Substitutions in a nanobody against a YdeI/OmpD-associated family protein

The target was a YdeI/OmpD-associated family protein from Bacteroidota, possibly a single domain of it.

Target sequence: MTIKTGENGSWSILDEVEELVIPENLNDDFANSQGSFDYFNGLSKSTKKILLYWVISAKRKVTRRKRNLEIAENASKNLIPKQFR

Starting nanobody, numbered sequentially along the chain: QVQLVESGGGLVQAGGSLRLSCAVSGRTLSGFGGGWFRQAPGKEREFVATISRSGGSTLYADSVKGRFTISRDTAKNMVFLQMNSLKIEDTALYYCAVDRSLGDSPSDNERRFIYWGQGTQVTVSS

Structure prediction before any mutation:
């Protein structure tokens, strides 16, 4: 699916998850956790979507931040967060 | 940690051709999709062309379709823009950018792009 700016007037949070869009703060956490991006990138599409949705569905910024760090830190150990194992 | 270096800009006569190159370096972002955007003096930066992560899908601004071709060399982590039949209106600072989506759908949405180069100037004279 090709996505063009303005085709439906707005992006939804679910459209970002479906396209596997990495939040900027999570990209930063991957950059600070050696090996974490490569592990995350190797996960199935469905597993990536579950984790990305978990992050973006957090209502509070502090919770979202904790979830970003948890994904990146576990990925550096070749794991997904414990609640998804 | 990710760095983008554009090259290949310059002065060219209308109707001429240029090829822009973008070298992408960094430990964890190889394999992202890429894009080219441009900004003329006094204007907002605009979408030119984007290519999916796999290289299998592309998207072009209407103003450049049929004249510009985006491509990539995944082994060298490079993105290219071949610009043919250049017009005075193509004069701009051209930026390379990395798409933060791990999907395979190219996008014209600037907000999807992270890590930008400093740009290479393209000037088309009559």
């Amino acid at each position: 699916m090709t996505i063009k700016t303005g085709e439906n007037g707005s992006w939804s949070i679910l459209d970002e998850v479906e396209e596997l869009v990495i939040p900027e703060n999570l990209n930063d956490d991957f950059a600070n956790s050696q090996g974490s991006f490569d592990y995350f990138n190797g996960l199935s599409k469905s597993t990536k979507k579950i984790l990305l949705y978990w992050v973006i569905s957090a209502k509070r910024k502090v919770t979202r931040r904790k979830r970003n760090l948890e994904i990146a830190e576990n990925a550096s150990k070749n794991l997904i967060p414990k609640q998804f194992r | 940690q990710v760095q983008l270096v554009e090259s290949g800009g310059g002065l060219v006569q209308a109707g001429g051709s240029l090829r822009l190159s973008c070298a992408v370096s960094g430990r964890t972002l190889s394999g992202f999709g890429g894009g080219w955007f441009r900004q003329a003096p006094g204007k907002e930066r605009e979408f030119v062309a984007t290519i999916s992560r796999s290289g299998g899908s592309t998207l072009y601004a209407d103003s450049v379709k049929g004249r510009f071709t985006i491509s990539r060399d995944t082994a060298k982590n490079m993105v290219f823009l071949q610009m043919n039949s250049l017009k005075i209106e193509d004069t701009a600072l051209y930026y390379c950018a990395v798409d933060r989506s791990l999907g395979d759908s190219p996008s014209d949405n600037e907000r999807r792009f992270i890590y930008w180069g400093q740009g290479t100037q393209v000037t088309v004279s009559s």

Nothing here was measured: every structure and outcome came from a predictive model.

The first design changed S to A at position 101 of the nanobody, in CDR3. The serine had hydrogen-bonded to the backbone of target E19 and rested against V21. This design ranked lower, so the starting sequence remained the template. Alanine lay against both residues but could not make the side-chain bond, and a new backbone bond from binder L102 to E19 apparently did not compensate.

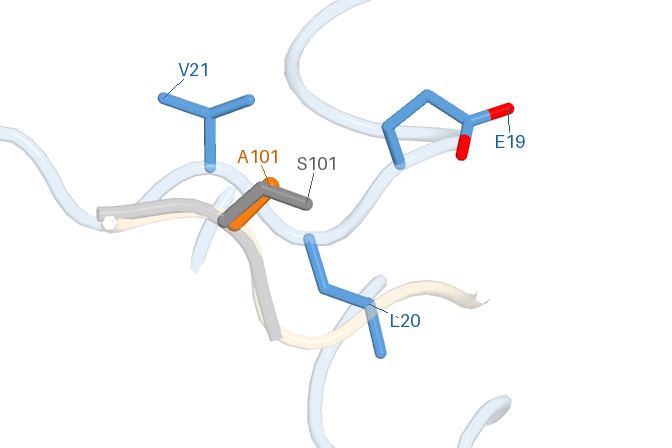
S to A at position 101 beside target E19, L20 and V21, with the old side chain gray, the new one orange and target residues blue. Only one of the repeated predictions is pictured each time, with dashes for its possible hydrogen bonds; the description keeps to bonds found in a majority of the models.

Next came S to N at position 105, where the CDR3 serine bonded to target E19 and the backbone of M1. The substitution was predicted to weaken binding. Asparagine made no lasting contact, perhaps being too long for the same geometry, although binder R112 gained a salt bridge to E19.

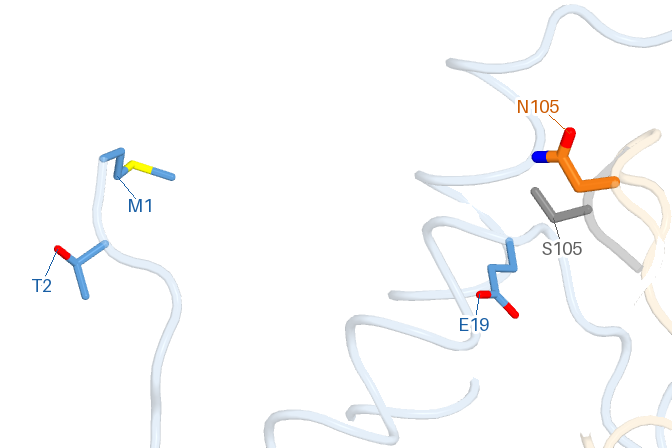
S to N at position 105, with target M1, T2 and E19.

The third design put L to F at position 102. This CDR3 leucine sat among target L20, I22, F37, F40 and K48, its backbone bonded to that of L20. By the model, the variant was far less likely to bind, and it could not be placed reliably. A rigid ring probably did not fit the largely hydrophobic pocket that held leucine.

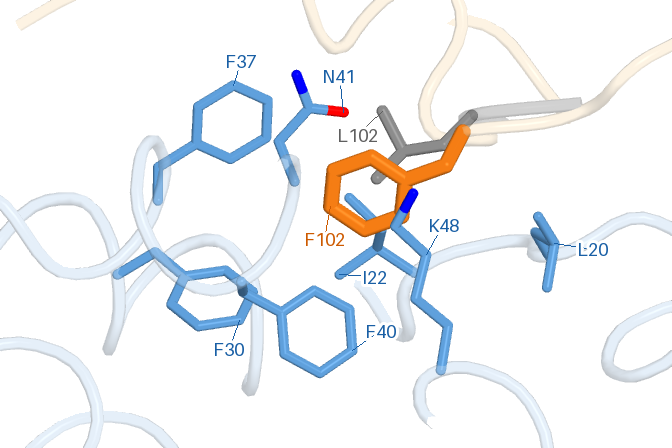
L to F at position 102, among target L20, I22, F30, F37, F40, N41 and K48.

L to Y at position 102 replaced the same pocket leucine. It ranked far below the template, with no dependable binding mode. Both aromatics fared badly, which suggested that the problem was the ring's bulk more than tyrosine's hydroxyl.

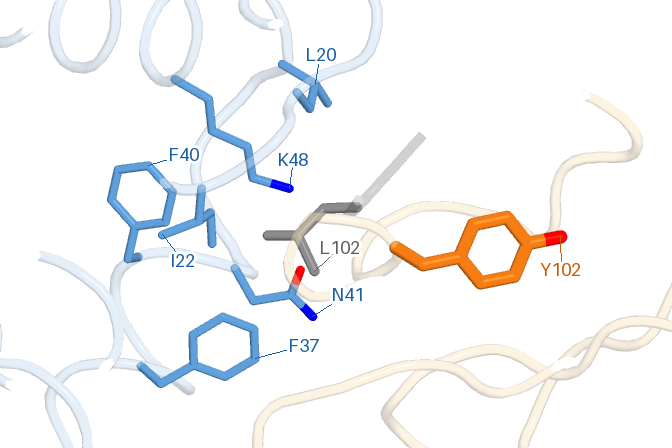
L to Y at position 102, among target L20, I22, F37, F40, N41 and K48.

In CDR1, L to I at position 29 altered a residue with no regular target contact. The change was expected to hurt. Isoleucine also stayed off the target, but neighboring T28 lost its packing on target F37, and binder L59 and S105 lost contacts with the target's N-terminus. Branching near the backbone may have shifted the loop.

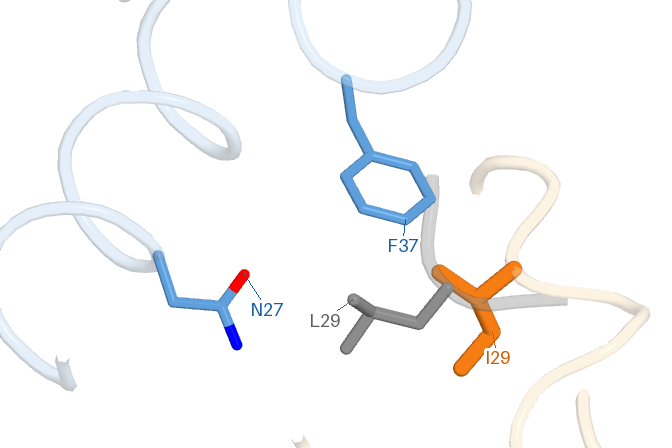
L to I at position 29, with target N27 and F37.

Back in CDR3, G to H at position 103 replaced a glycine whose backbone bonded to that of target E19. This was predicted to destabilize the complex greatly, and the model found no convincing arrangement. The polar ring may have been awkward to accommodate beside E19 and L20.

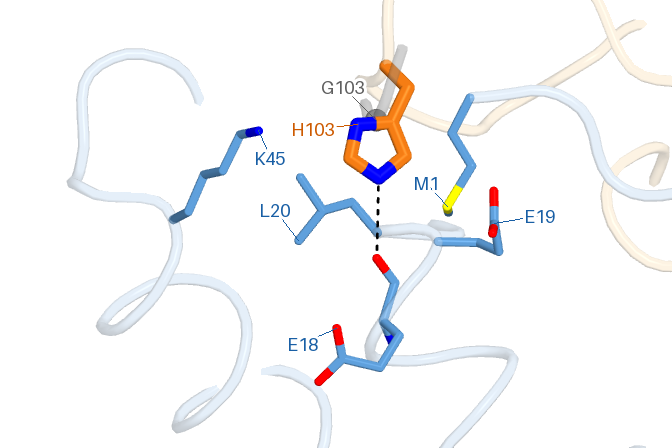
G to H at position 103, with target M1, E18, E19, L20 and K45.

The following design made I to G at position 114, removing a CDR3 side chain that leaned on target E24. It ranked far higher and became the template. The nanobody shifted, and glycine only grazed E24, but binder Y115 now hydrogen-bonded with that residue and R112 formed a salt bridge to E19. Some packing on target T2, V21 and F37 was lost. Isoleucine had probably obstructed a better approach to the helix carrying E24.

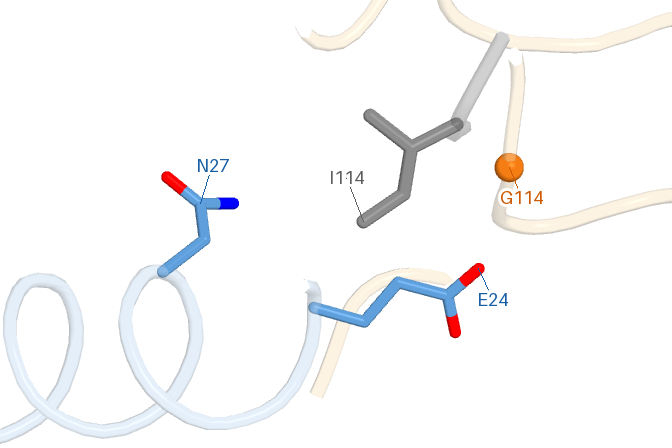
I to G at position 114, with target E24 and N27.

G to D at position 114 then replaced the glycine skimming target E24. Predicted binding weakened sharply. The nanobody moved again, aspartate found no steady partner, and Y115 lost its hold on E24. Repulsion between the acidic side chains was a likely cause, along with the return of bulk.

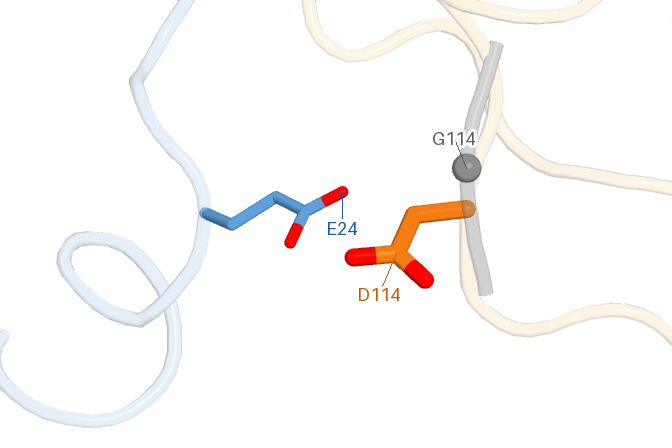
G to D at position 114, next to target E24.

Another CDR3 design introduced N to R at position 109, where the template's asparagine lay against target W11. The model rated it much less likely to bind and gave no trustworthy placement. The long, charged side chain may have lacked room, but there were no contacts to confirm this.

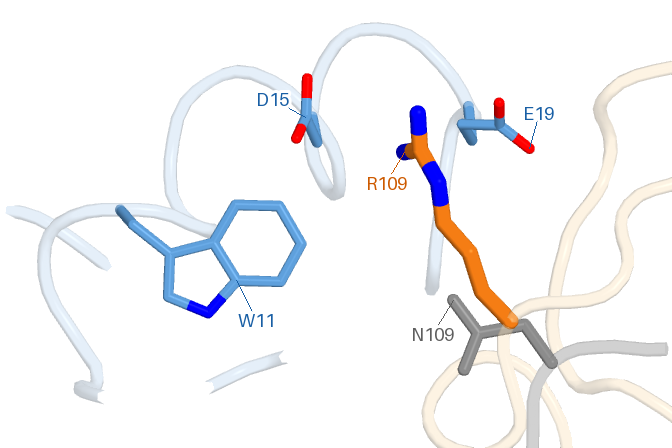
N to R at position 109, with target W11, D15 and E19.

With R to H at position 112, the edit fell on the arginine that paired with target E19 and packed against V21. It was expected to hurt badly, and the complex was left uncertain. Shorter and mostly uncharged, histidine presumably could not maintain the salt bridge.

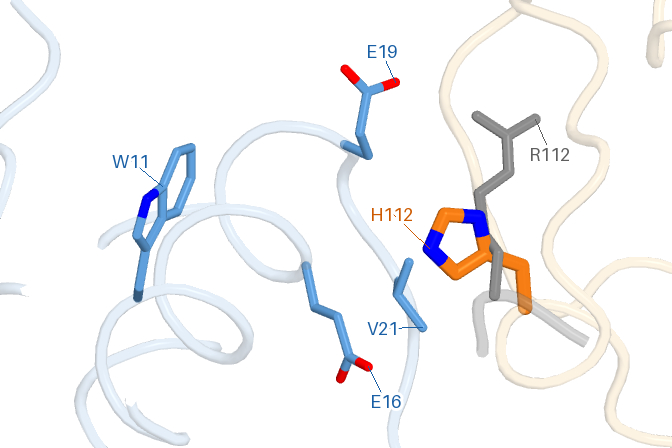
R to H at position 112, with target W11, E16, E19 and V21.

One design combined R to P at position 100, N to K at position 109 and R to I at position 112, all in CDR3. R100 had lain on target V21 and bonded to the backbone of I22, N109 had touched W11, and R112 had engaged E19 and V21. The combination ranked much lower and yielded no reliable structure. Proline lacks a backbone NH and isoleucine cannot form a salt bridge, but neither could be singled out.

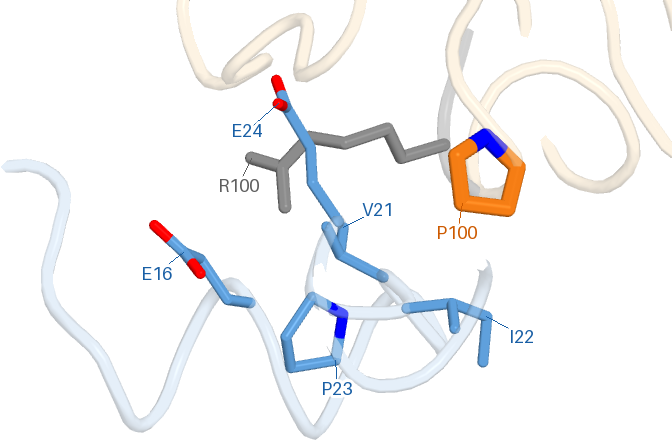
R to P at position 100, laid onto the template's pose, with target E16, V21, I22, P23 and E24.

Another joined R to V at position 100, G to W at position 103 and G to N at position 114. The arginine had contacted target V21 and I22, while the glycines had brushed E19 and L20, and E24, respectively. Together these were predicted to destabilize the complex severely, leaving its geometry unresolved. Crowding at either glycine was plausible, though the effects could not be separated.

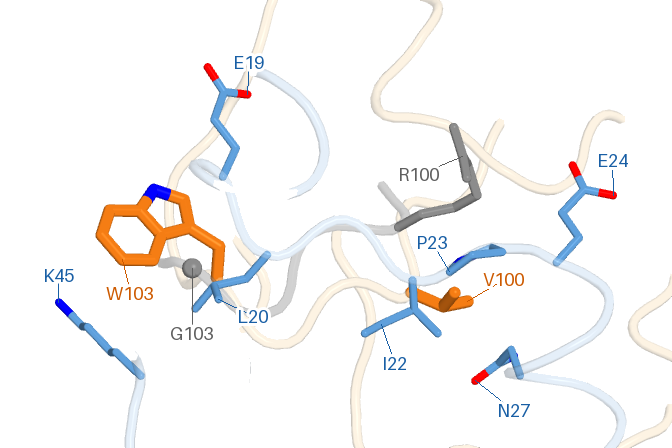
R to V at position 100 and G to W at position 103, laid onto the template's pose, with target E19, L20, I22, P23, E24, N27 and K45.

G to L at position 103 was then tested alone, replacing the glycine that lightly touched target E19 and L20. It was predicted to strengthen binding and was carried forward. Leucine packed against both residues, and binder L102 regained its packing on L20. A flexible aliphatic chain seemed to suit this surface better than a ring, although histidine had been tried before the nanobody shifted, and tryptophan only in combination.

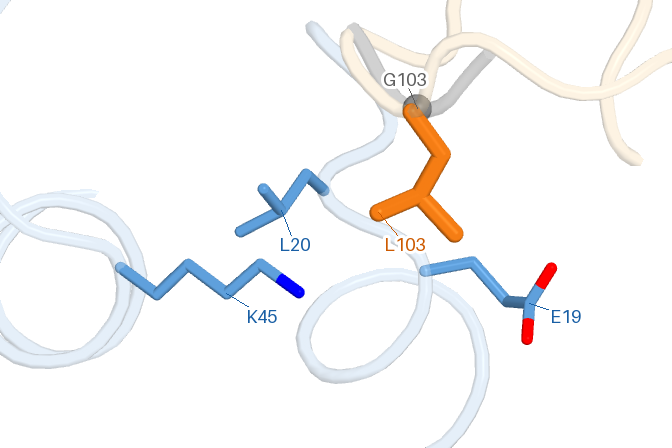
G to L at position 103, with target E19, L20 and K45.

At the end of CDR3, Y to Q at position 115 replaced a tyrosine that packed on target E24 and hydrogen-bonded with E24, N27 and D28. The design ranked below the template. Only the bond from its own backbone to E24 survived, suggesting that glutamine lacked the ring's surface and reach.

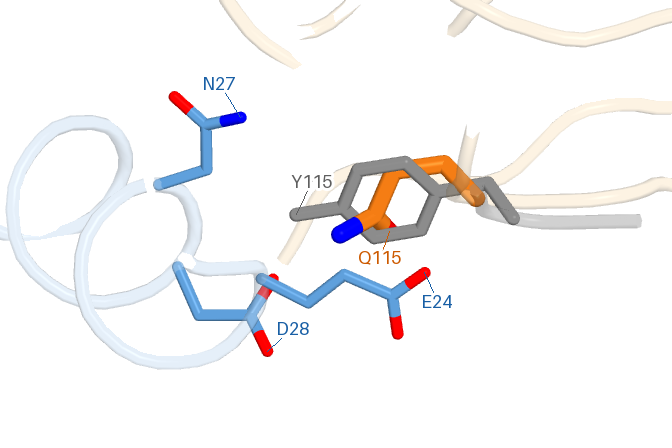
Y to Q at position 115, with target E24, N27 and D28.

Y to N at position 115 exchanged that tyrosine for a shorter amide. The model judged it less likely to bind. Again only the backbone bond remained, and new packing of binder R100 on target E24 did not offset the loss. Polarity alone appeared insufficient here.

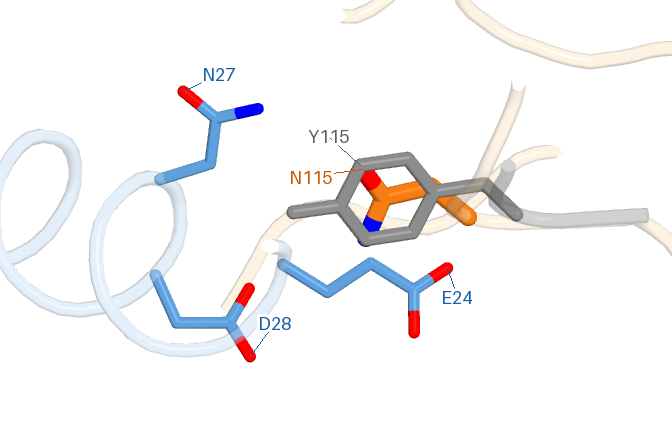
Y to N at position 115, with target E24, N27 and D28.

A further design combined G to N at position 31 and G to T at position 34, both in CDR1, with R to M at position 100. G31 had just reached target F37, G34 had no regular contact, and R100 had engaged V21 and I22. The set was predicted to stabilize the complex and became the template. N31 packed on F37, while T34 stayed off the target. M100 kept the backbone pairing with I22 and packed on I22 and N27 instead of V21. The new packing may have accounted for the gain, but no substitution was tested separately.

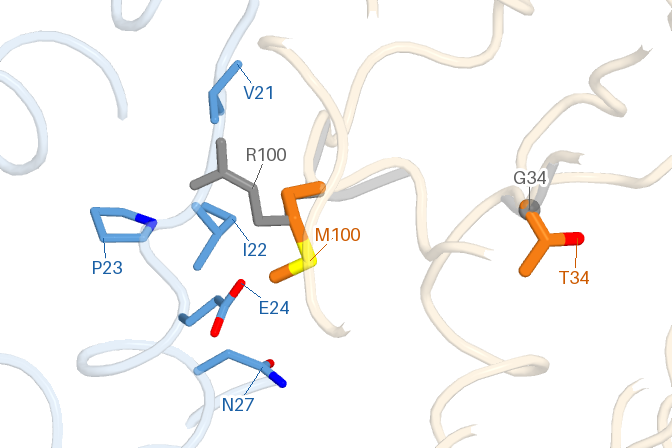
R to M at position 100 and G to T at position 34, with target V21, I22, P23, E24 and N27.

In CDR2, R to H at position 53 replaced an arginine hydrogen-bonded to target N41. This was expected to hurt, and the template was retained. Histidine made no persistent contact, probably because it could not reach N41.

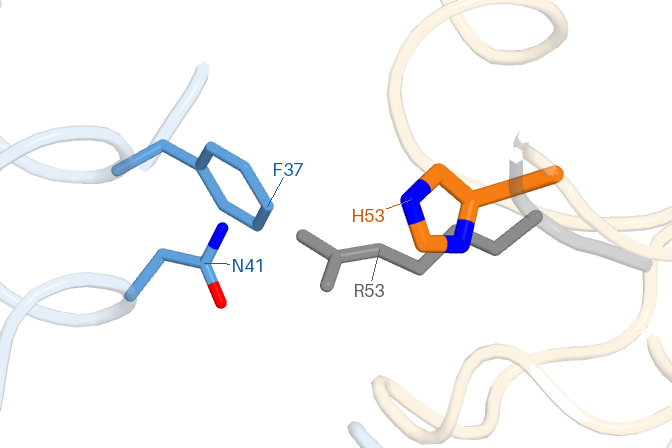
R to H at position 53, with target F37 and N41.

The best design overall carried N31, T34, M100, L103 and G114. It ranked far above the start, and its interface was predicted with confidence.

Final sequence: QVQLVESGGGLVQAGGSLRLSCAVSGRTLSNFGTGWFRQAPGKEREFVATISRSGGSTLYADSVKGRFTISRDTAKNMVFLQMNSLKIEDTALYYCAVDMSLLDSPSDNERRFGYWGQGTQVTVSS

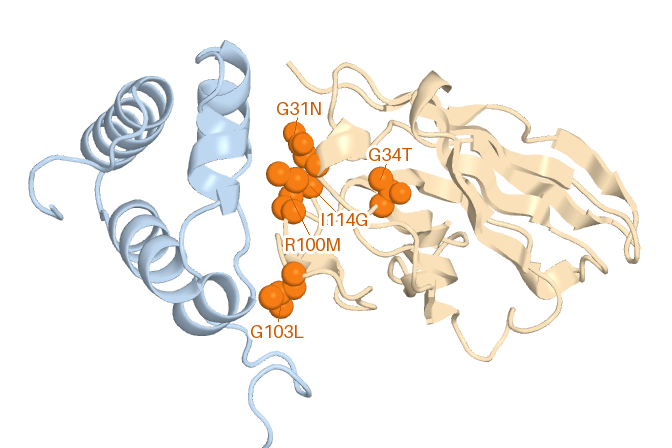
The final complex, with the target pale blue, the nanobody pale orange and side chains that differ from the start as orange spheres.

The predictions favored a CDR3 whose backbone paired with the target's L20 to I22 loop, with leucine at binder position 102 filling the pocket between that loop and F37, F40 and K48. Around target E19, they favored serine at binder position 101 for a hydrogen bond, leucine at 103 for packing and arginine at 112 for a salt bridge. At target E24, N27 and D28, they favored tyrosine at 115, with glycine at 114 apparently making room. Binder R53 supplied the reach to target N41, and F32 covered I22, N27 and F37. N31, T34 and M100 were supported only as a set. The model disfavored aromatics at 102, bulk or negative charge at 114, amides at 115 and histidine in place of R53 or R112. Isoleucine at 29, histidine at 103, asparagine at 105 and arginine at 109 also ranked lower on the templates where they were tried.